# Antibody substitutions against a bacterial ABM domain-containing protein

Target, a bacterial ABM domain-containing protein: MAILMIHDVSDGRLAEYDRVIKALEAAGQGNPPGRLSHVAARKGDGYLVVDVWESQEAFDRFGQTLVPLLEQAGGRVPTPQIHPVHNVIKGA

Starting Fv, with each chain numbered sequentially: VH: EVKLLESGGGLVQPGGSLKLSCAASGFNFRYSNMNWVRQAPGKGLEWIGEISYNGKTINYTPSLKDKFIISRDNAKNTLYLQMIKVRSEDTALYYCVRTAIFTHAIYSWGQGTLVTVSA VL: QAVVTQESALTTSPGETVTLTCRSSTGAVTDGMHINWVQEKPDHLFTGLIGGVGSRLPGVPARFSGSLIGDKAALTITGAQTEDEAIYFCALVNNGIYVFGGGTKLTVL

The two are predicted to dock like this:
Amino acid sequence: MAILMIHDVSDGRLAEYDRVIKALEAAGQGNPPGRLSHVAARKGDGYLVVDVWESQEAFDRFGQTLVPLLEQAGGRVPTPQIHPVHNVIKGA
Amino acid sequence: EVKLLESGGGLVQPGGSLKLSCAASGFNFRYSNMNWVRQAPGKGLEWIGEISYNGKTINYTPSLKDKFIISRDNAKNTLYLQMIKVRSEDTALYYCVRTAIFTHAIYSWGQGTLVTVSA
Amino acid sequence: QAVVTQESALTTSPGETVTLTCRSSTGAVTDGMHINWVQEKPDHLFTGLIGGVGSRLPGVPARFSGSLIGDKAALTITGAQTEDEAIYFCALVNNGIYVFGGGTKLTVL
């Protein structure tokens, strides 16, 4: 069962997001197994991340990689919103 | 394979104290939340508390928070439960439980260690 | 303090579909709560079945599914088998606090 993950970072900066993404890419985790899409957007003074994951297990497994990188970057481990996916429509 | 092995149970007198251990292997202990859950004889499950992967956040069942201290040693892959001034109603099997950081899914259970509080 | 309520006992037969429910005293169970279902077999053998909102955990047979029905969490066993005779606990997680239900004893005759 696919899941939607929403992480709203009202007190974060995109430069910090970019550092984490680069660290993930350097660790070979730029395209982690089971992540179907990843979107980051500006929102106010922070940013918003929306992921679609193929399963809860895949997302939970990715946390084992993400959490160390967030700690190295001096960031807080997020409390994301998680919802079951009802439908996904891809663009052309 | 995931293994959670509790130890340190046994007979203890009322008012005494006891420290339980849970040795963990087969998963990334450092990046998992860990829990203690107990089951009194003939009773259901009672969640005692959860300690975050880095040990900085500890949540307890409110009525139990002054009876127990949860700690972890990430260098030894070990979870601990300190029991304080035990009473007869603390007689139970005590289980070590692994949960996911983000989803709180309960992934793994130990076999339990028996604590008996008897005069 | 929240109380989580389950049926005390249910009886089913092999091949039948059975649904167990899990209700919170504090209000409706919503998709914003994290929901766990756990199976207890003799002797005190606990296995996680469902975590989060209806997600089957690794290695759990496909006949087990989690859902929301009305204001309750539900565990459905589609085509019950004799080895499914067990005690089933739900746990609701809210603000980092887990509350277990009293457990449902499922008999498969």

Every structure and binding outcome here is a computed prediction, not a measurement.

## Light-chain His34Tyr

His34 in CDR-L1 has no consistent target contact. What does a larger ring do here?

Result: Predicted affinity is higher, and this variant becomes the template. Tyr34 grazes target Pro80 and Ile82, so its extra reach may help cover that nonpolar patch.

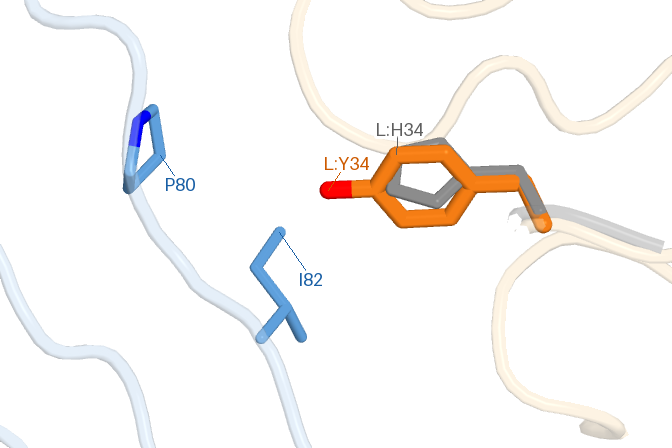
Light-chain His34Tyr with target Pro80 and Ile82; the old side chain is gray, the new orange and the target's residues blue. In every panel, a dashed line is a polar contact in that particular model; the text counts only contacts that most of the models share.

## Light-chain Gly51Asn/Gly52Ser

Framework Gly51 makes a backbone hydrogen bond to target Gln56, which Gly52 only brushes. How do two polar side chains compare?

Result: Predicted affinity is about the same, so the template stays. Ser52 bonds to Gln56, but the bonds from light-chain positions 51 and 53 disappear, suggesting an even trade.

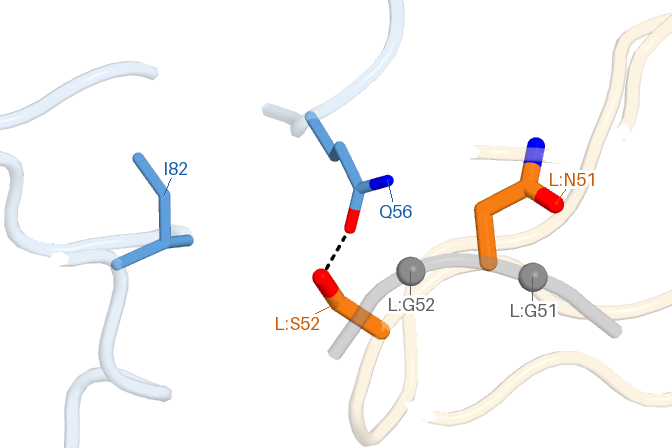
Light-chain Gly51Asn/Gly52Ser with target Gln56 and Ile82.

## Heavy-chain Ala100Gly

Ala100 in CDR-H3 rests against target Asp60. What happens without its methyl group?

Result: The modelled interaction gets stronger, and Gly100 is kept. Neighboring Ile101 now lies against Asp60 and bonds to it through its backbone, although heavy-chain Arg30 loses its salt bridge to target Glu71. Glycine probably lets the loop settle around the aspartate.

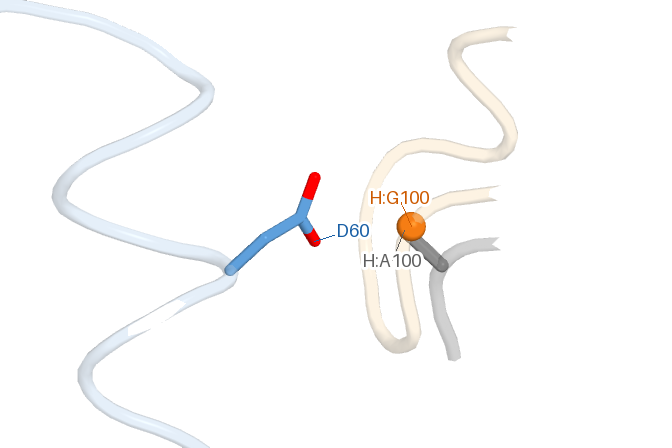
Heavy-chain Ala100Gly with target Asp60.

## Heavy-chain Phe102Ser/light-chain Val53Glu

Phe102 sits among target Phe59, Gly63, Val67 and Pro78, while Val53 meets target Ile82, His83 and Pro84. Can polar residues serve here?

Result: The variant scores far below the template and is dropped. No reliable binding pose emerges. Both substitutions remove hydrophobic cover from largely nonpolar surfaces, a likely cause, but their effects cannot be separated.

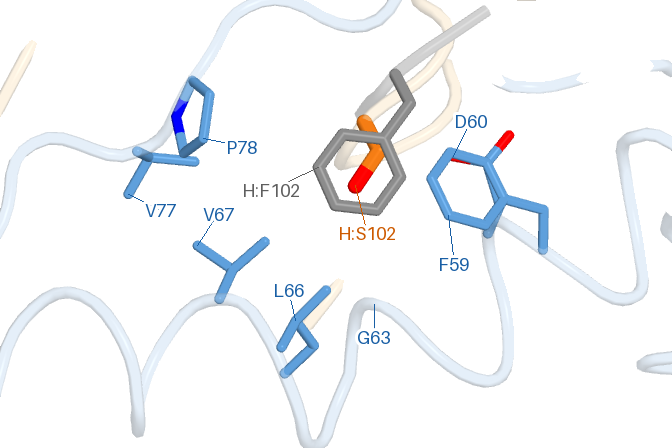
Heavy-chain Phe102Ser with target Phe59, Asp60, Gly63, Leu66, Val67, Val77 and Pro78.

## Light-chain Val53Tyr

Val53 in CDR-L2 lies across target Ile82, His83 and Pro84. Does an aromatic ring suit that stretch?

Result: This substitution is expected to enhance affinity and joins the template. Tyr53 leans on Pro84, light-chain Asp31 gains a hydrogen bond to His83, and the heavy-chain Arg30 salt bridge returns. Rings pair well with proline, which may improve the overall seating.

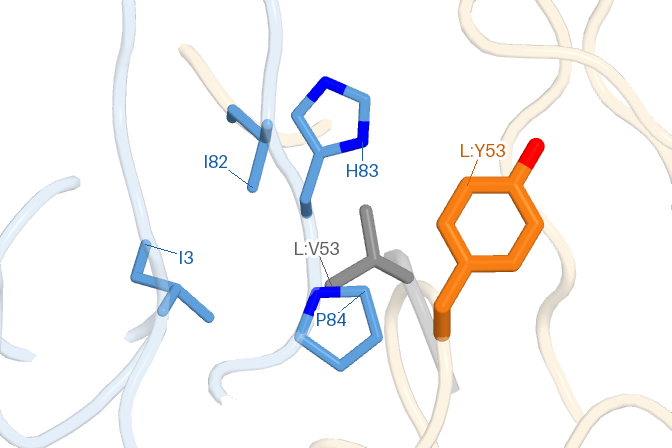
Light-chain Val53Tyr with target Ile3, Ile82, His83 and Pro84.

## Heavy-chain Tyr31Leu

Tyr31 in CDR-H1 covers target Gln64, Val67 and Pro68. Can leucine do the same job?

Result: Predicted affinity is lower, and tyrosine stays. Leu31 meets the same three residues and adds a backbone bond to Gln64, but contacts elsewhere, including light-chain Asp31 with target His83, vanish. The broader ring may hold the pose better.

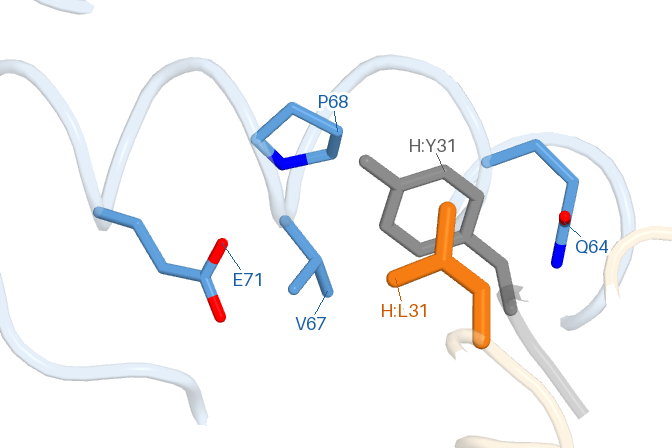
Heavy-chain Tyr31Leu with target Gln64, Val67, Pro68 and Glu71.

## Heavy-chain Tyr31Asn/light-chain Arg56Asp

Tyr31 covers that same helical patch, and Arg56 just reaches target Met1. What follows from a small amide plus a charge reversal?

Result: The modelled interaction gets much weaker, leaving the template unchanged. Asn31 meets target Arg61 instead, Asp56 has no consistent partner, and the salt bridge to target Glu71 breaks. Losing the ring plausibly contributes, though neither substitution is isolated.

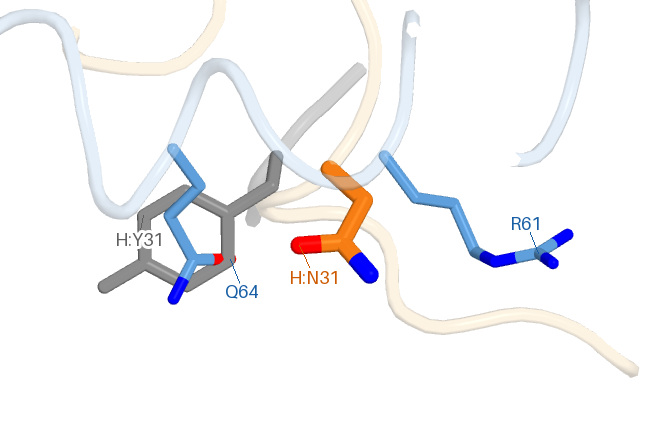
Heavy-chain Tyr31Asn with target Arg61 and Gln64, the old binder overlaid on the new pose.

## Light-chain Pro58Gln

Pro58 in CDR-L2 sits against target Glu57. What difference does a flexible, neutral side chain make?

Result: The variant scores about level with the template, and proline stays. Gln58 makes a backbone hydrogen bond to Glu57, while light-chain Asp31 loses its bond to target His83. The proline ring appears dispensable.

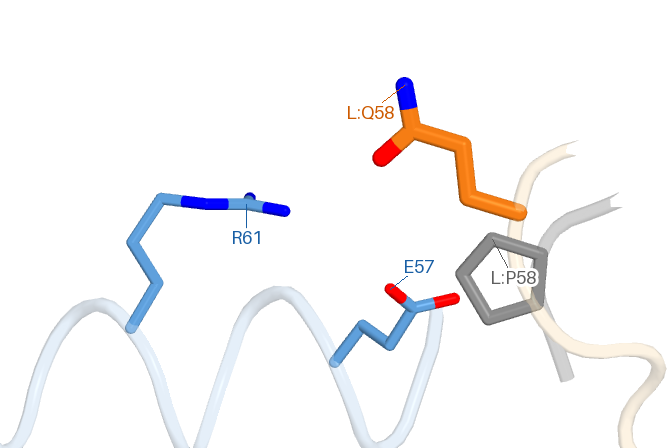
Light-chain Pro58Gln with target Glu57 and Arg61.

## Light-chain Ile35Ala/Tyr98Phe

Neither Ile35 in CDR-L1 nor Tyr98 in CDR-L3 reliably touches the target. Does trimming them matter?

Result: The pair scores above the template, and both are carried forward. Neither new residue makes a consistent contact, but light-chain Tyr53 now lies against target Gln56 and bonds to it through its backbone. The effect is presumably indirect and cannot be assigned to either alone.

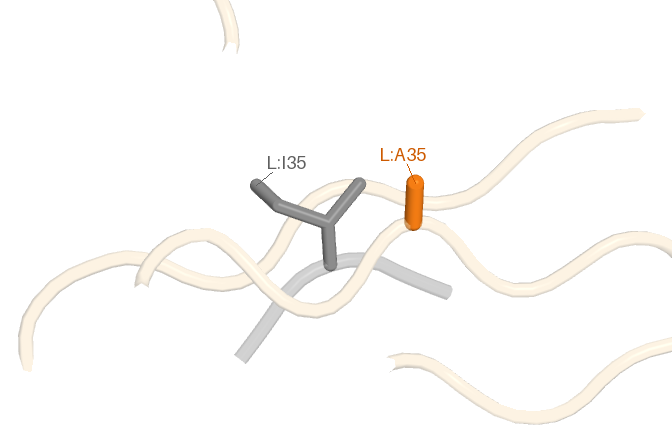
Light-chain Ile35Ala, with no target residue close enough to draw.

## Light-chain Pro58Arg

Pro58 still rests on target Glu57. How does a positive charge fare beside that acid?

Result: Predicted affinity is far lower, so proline remains. Arg58 makes a backbone bond to Glu57, as glutamine did, but brings its charge near target Arg61. Since neutral glutamine was tolerated, repulsion is the likely difference.

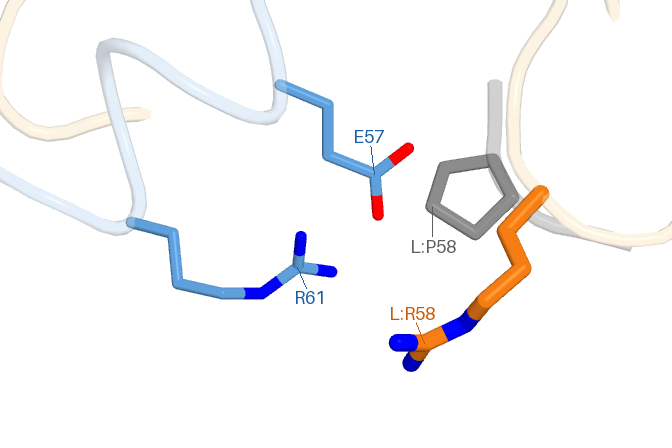
Light-chain Pro58Arg with target Glu57 and Arg61.

## Light-chain Gly51Tyr

Gly51 now only skims target Gln56. What does a large ring bring?

Result: The variant falls far below the template and is discarded. Tyr51 contacts target Gln56 and Glu57 and bonds to the latter's backbone, but heavy-chain Thr103, heavy-chain Tyr107 and light-chain Tyr53 each lose a hydrogen bond to those residues. Asparagine was tolerated alongside Ser52, so bulk seems responsible.

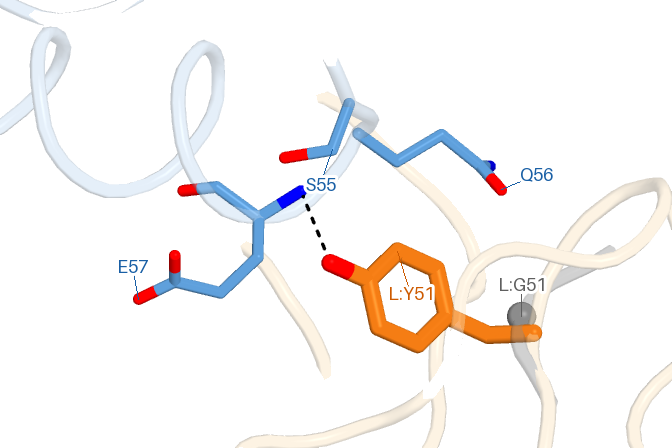
Light-chain Gly51Tyr with target Ser55, Gln56 and Glu57.

## Light-chain Gly54Ser

Gly54 in CDR-L2 lightly touches target Met1 and Gln56. How much does a small side chain change?

Result: It is expected to reduce affinity sharply, and glycine stays. Ser54 merely grazes target Met1 and Pro84, and heavy-chain Thr103 loses its hold on Gln56. These shifts hardly explain so large a drop; the loop may need a backbone shape that favors glycine.

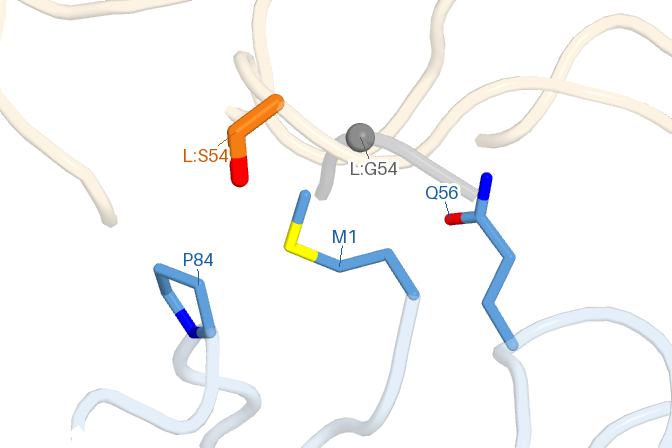
Light-chain Gly54Ser with target Met1, Gln56 and Pro84.

## Heavy-chain Thr103Glu

Thr103 in CDR-H3 hydrogen-bonds to target Gln56 and Asp60 and nestles against target Ile82. Can glutamate fill that role?

Result: Predicted affinity is far lower, and threonine is retained. The model finds no dependable pose. Glutamate probably repels Asp60, and it lacks threonine's compact shape and hydrogen-donating hydroxyl.

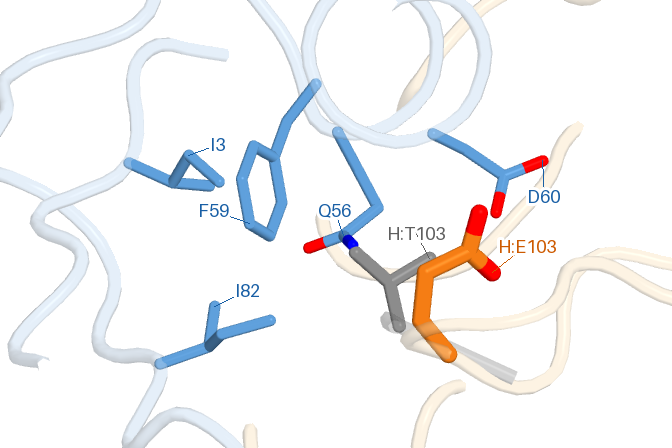
Heavy-chain Thr103Glu with target Ile3, Gln56, Phe59, Asp60 and Ile82.

## Light-chain Tyr53Leu

Tyr53 now spans target Gln56, Ile82, His83 and Pro84. How does an aliphatic side chain compare?

Result: The modelled interaction gets weaker, so the template keeps tyrosine. Leu53 holds Gln56 and Ile82 and reaches target Ile3, but gives up His83 and Pro84. With tyrosine ahead of both valine and leucine, a broad ring appears to fit best.

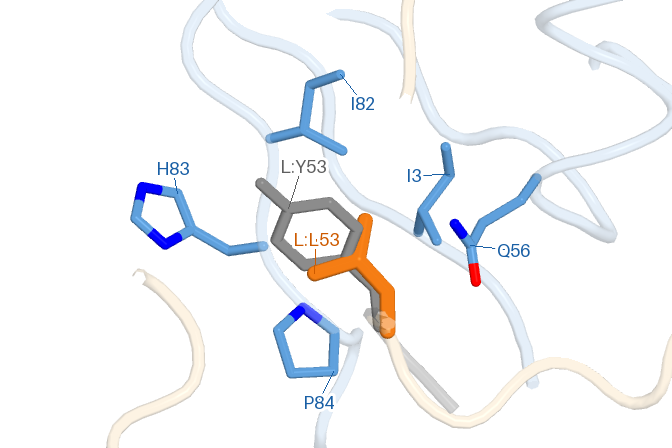
Light-chain Tyr53Leu with target Ile3, Gln56, Ile82, His83 and Pro84.

## Heavy-chain Gly100Arg

Gly100 makes only glancing contact with target Asp60. What does an opposite charge do here?

Result: This variant scores far below the template and is set aside. Arg100 forms a salt bridge with Asp60, but the pose shifts: heavy-chain Ile101 leaves target Val67, and heavy-chain Phe102 leaves target Phe59. Glycine also outscored alanine, suggesting that space matters more than charge.

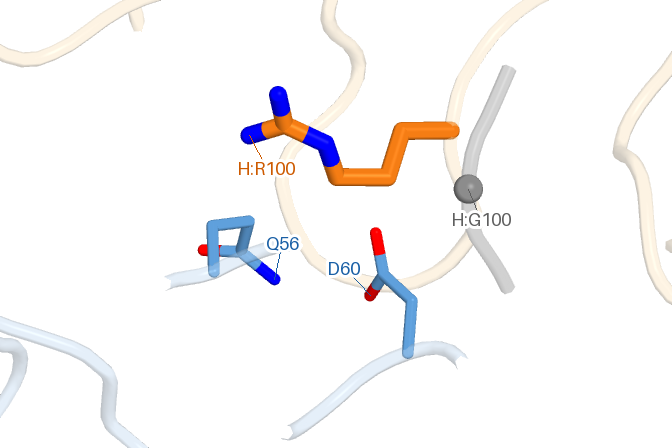
Heavy-chain Gly100Arg with target Gln56 and Asp60.

## Heavy-chain Ala105Thr

Ala105 in CDR-H3 brushes target Gln56 and Asp60. What comes of a slightly larger, polar residue?

Result: Threonine is expected to reduce affinity, and alanine stays. Thr105 presses on Gln56, while heavy-chain Thr103 and light-chain Ser55 lose hydrogen bonds to that residue. The branched side chain probably crowds the network.

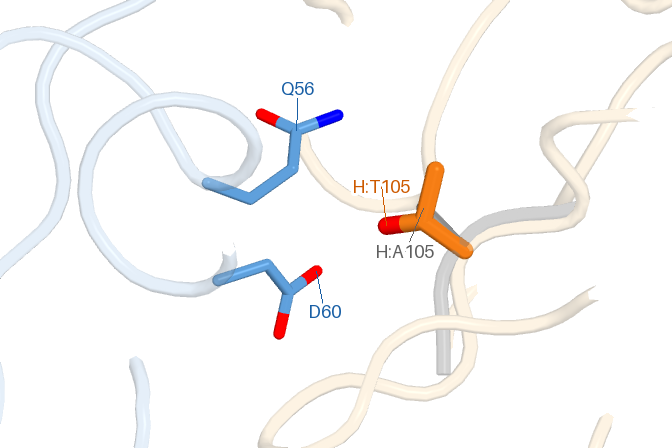
Heavy-chain Ala105Thr with target Gln56 and Asp60.

## The final design

The best design combines heavy-chain Ala100Gly with light-chain His34Tyr/Ile35Ala/Val53Tyr/Tyr98Phe. Its predicted affinity is far higher than the starting design's, and its interface is modelled with confidence.

Final sequence: VH: EVKLLESGGGLVQPGGSLKLSCAASGFNFRYSNMNWVRQAPGKGLEWIGEISYNGKTINYTPSLKDKFIISRDNAKNTLYLQMIKVRSEDTALYYCVRTGIFTHAIYSWGQGTLVTVSA VL: QAVVTQESALTTSPGETVTLTCRSSTGAVTDGMYANWVQEKPDHLFTGLIGGYGSRLPGVPARFSGSLIGDKAALTITGAQTEDEAIYFCALVNNGIFVFGGGTKLTVL

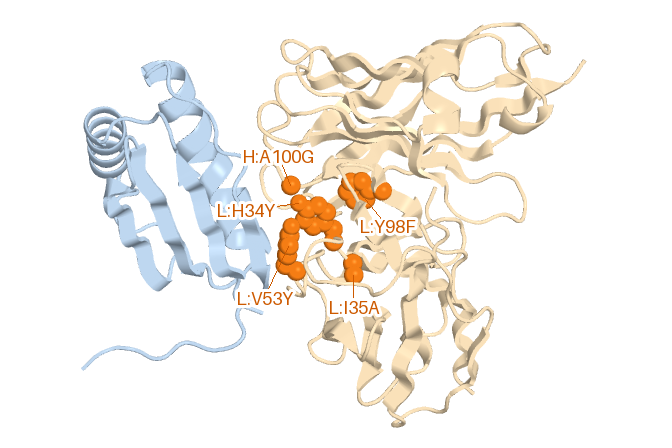
The final complex, with the target pale blue, the binder pale orange and side chains that differ from the start as orange spheres.

## What this target wants from a binder

The predictions favor aromatic cover on the target's nonpolar patches. Heavy-chain Phe102 sits among Phe59, Leu66, Val67 and Pro78, heavy-chain Tyr31 lies over Val67 and Pro68, and light-chain Tyr53 spans Ile82 to Pro84, with light-chain Tyr34 nearby. Leucine falls short at heavy-chain 31 and light-chain 53.

Target Gln56, Glu57 and Asp60 are served by neutral hydrogen-bonding residues: heavy-chain Thr103 and Tyr107, and light-chain Ser55. At the edge, heavy-chain Arg30 pairs with target Glu71.

Around that polar center, the models prefer small residues: glycine at heavy-chain 100 and light-chain 54, alanine at heavy-chain 105, and nothing bulky at light-chain 51. They disfavor an acid beside target Asp60, a positive charge near target Arg61, and any new contact that displaces the surrounding ones.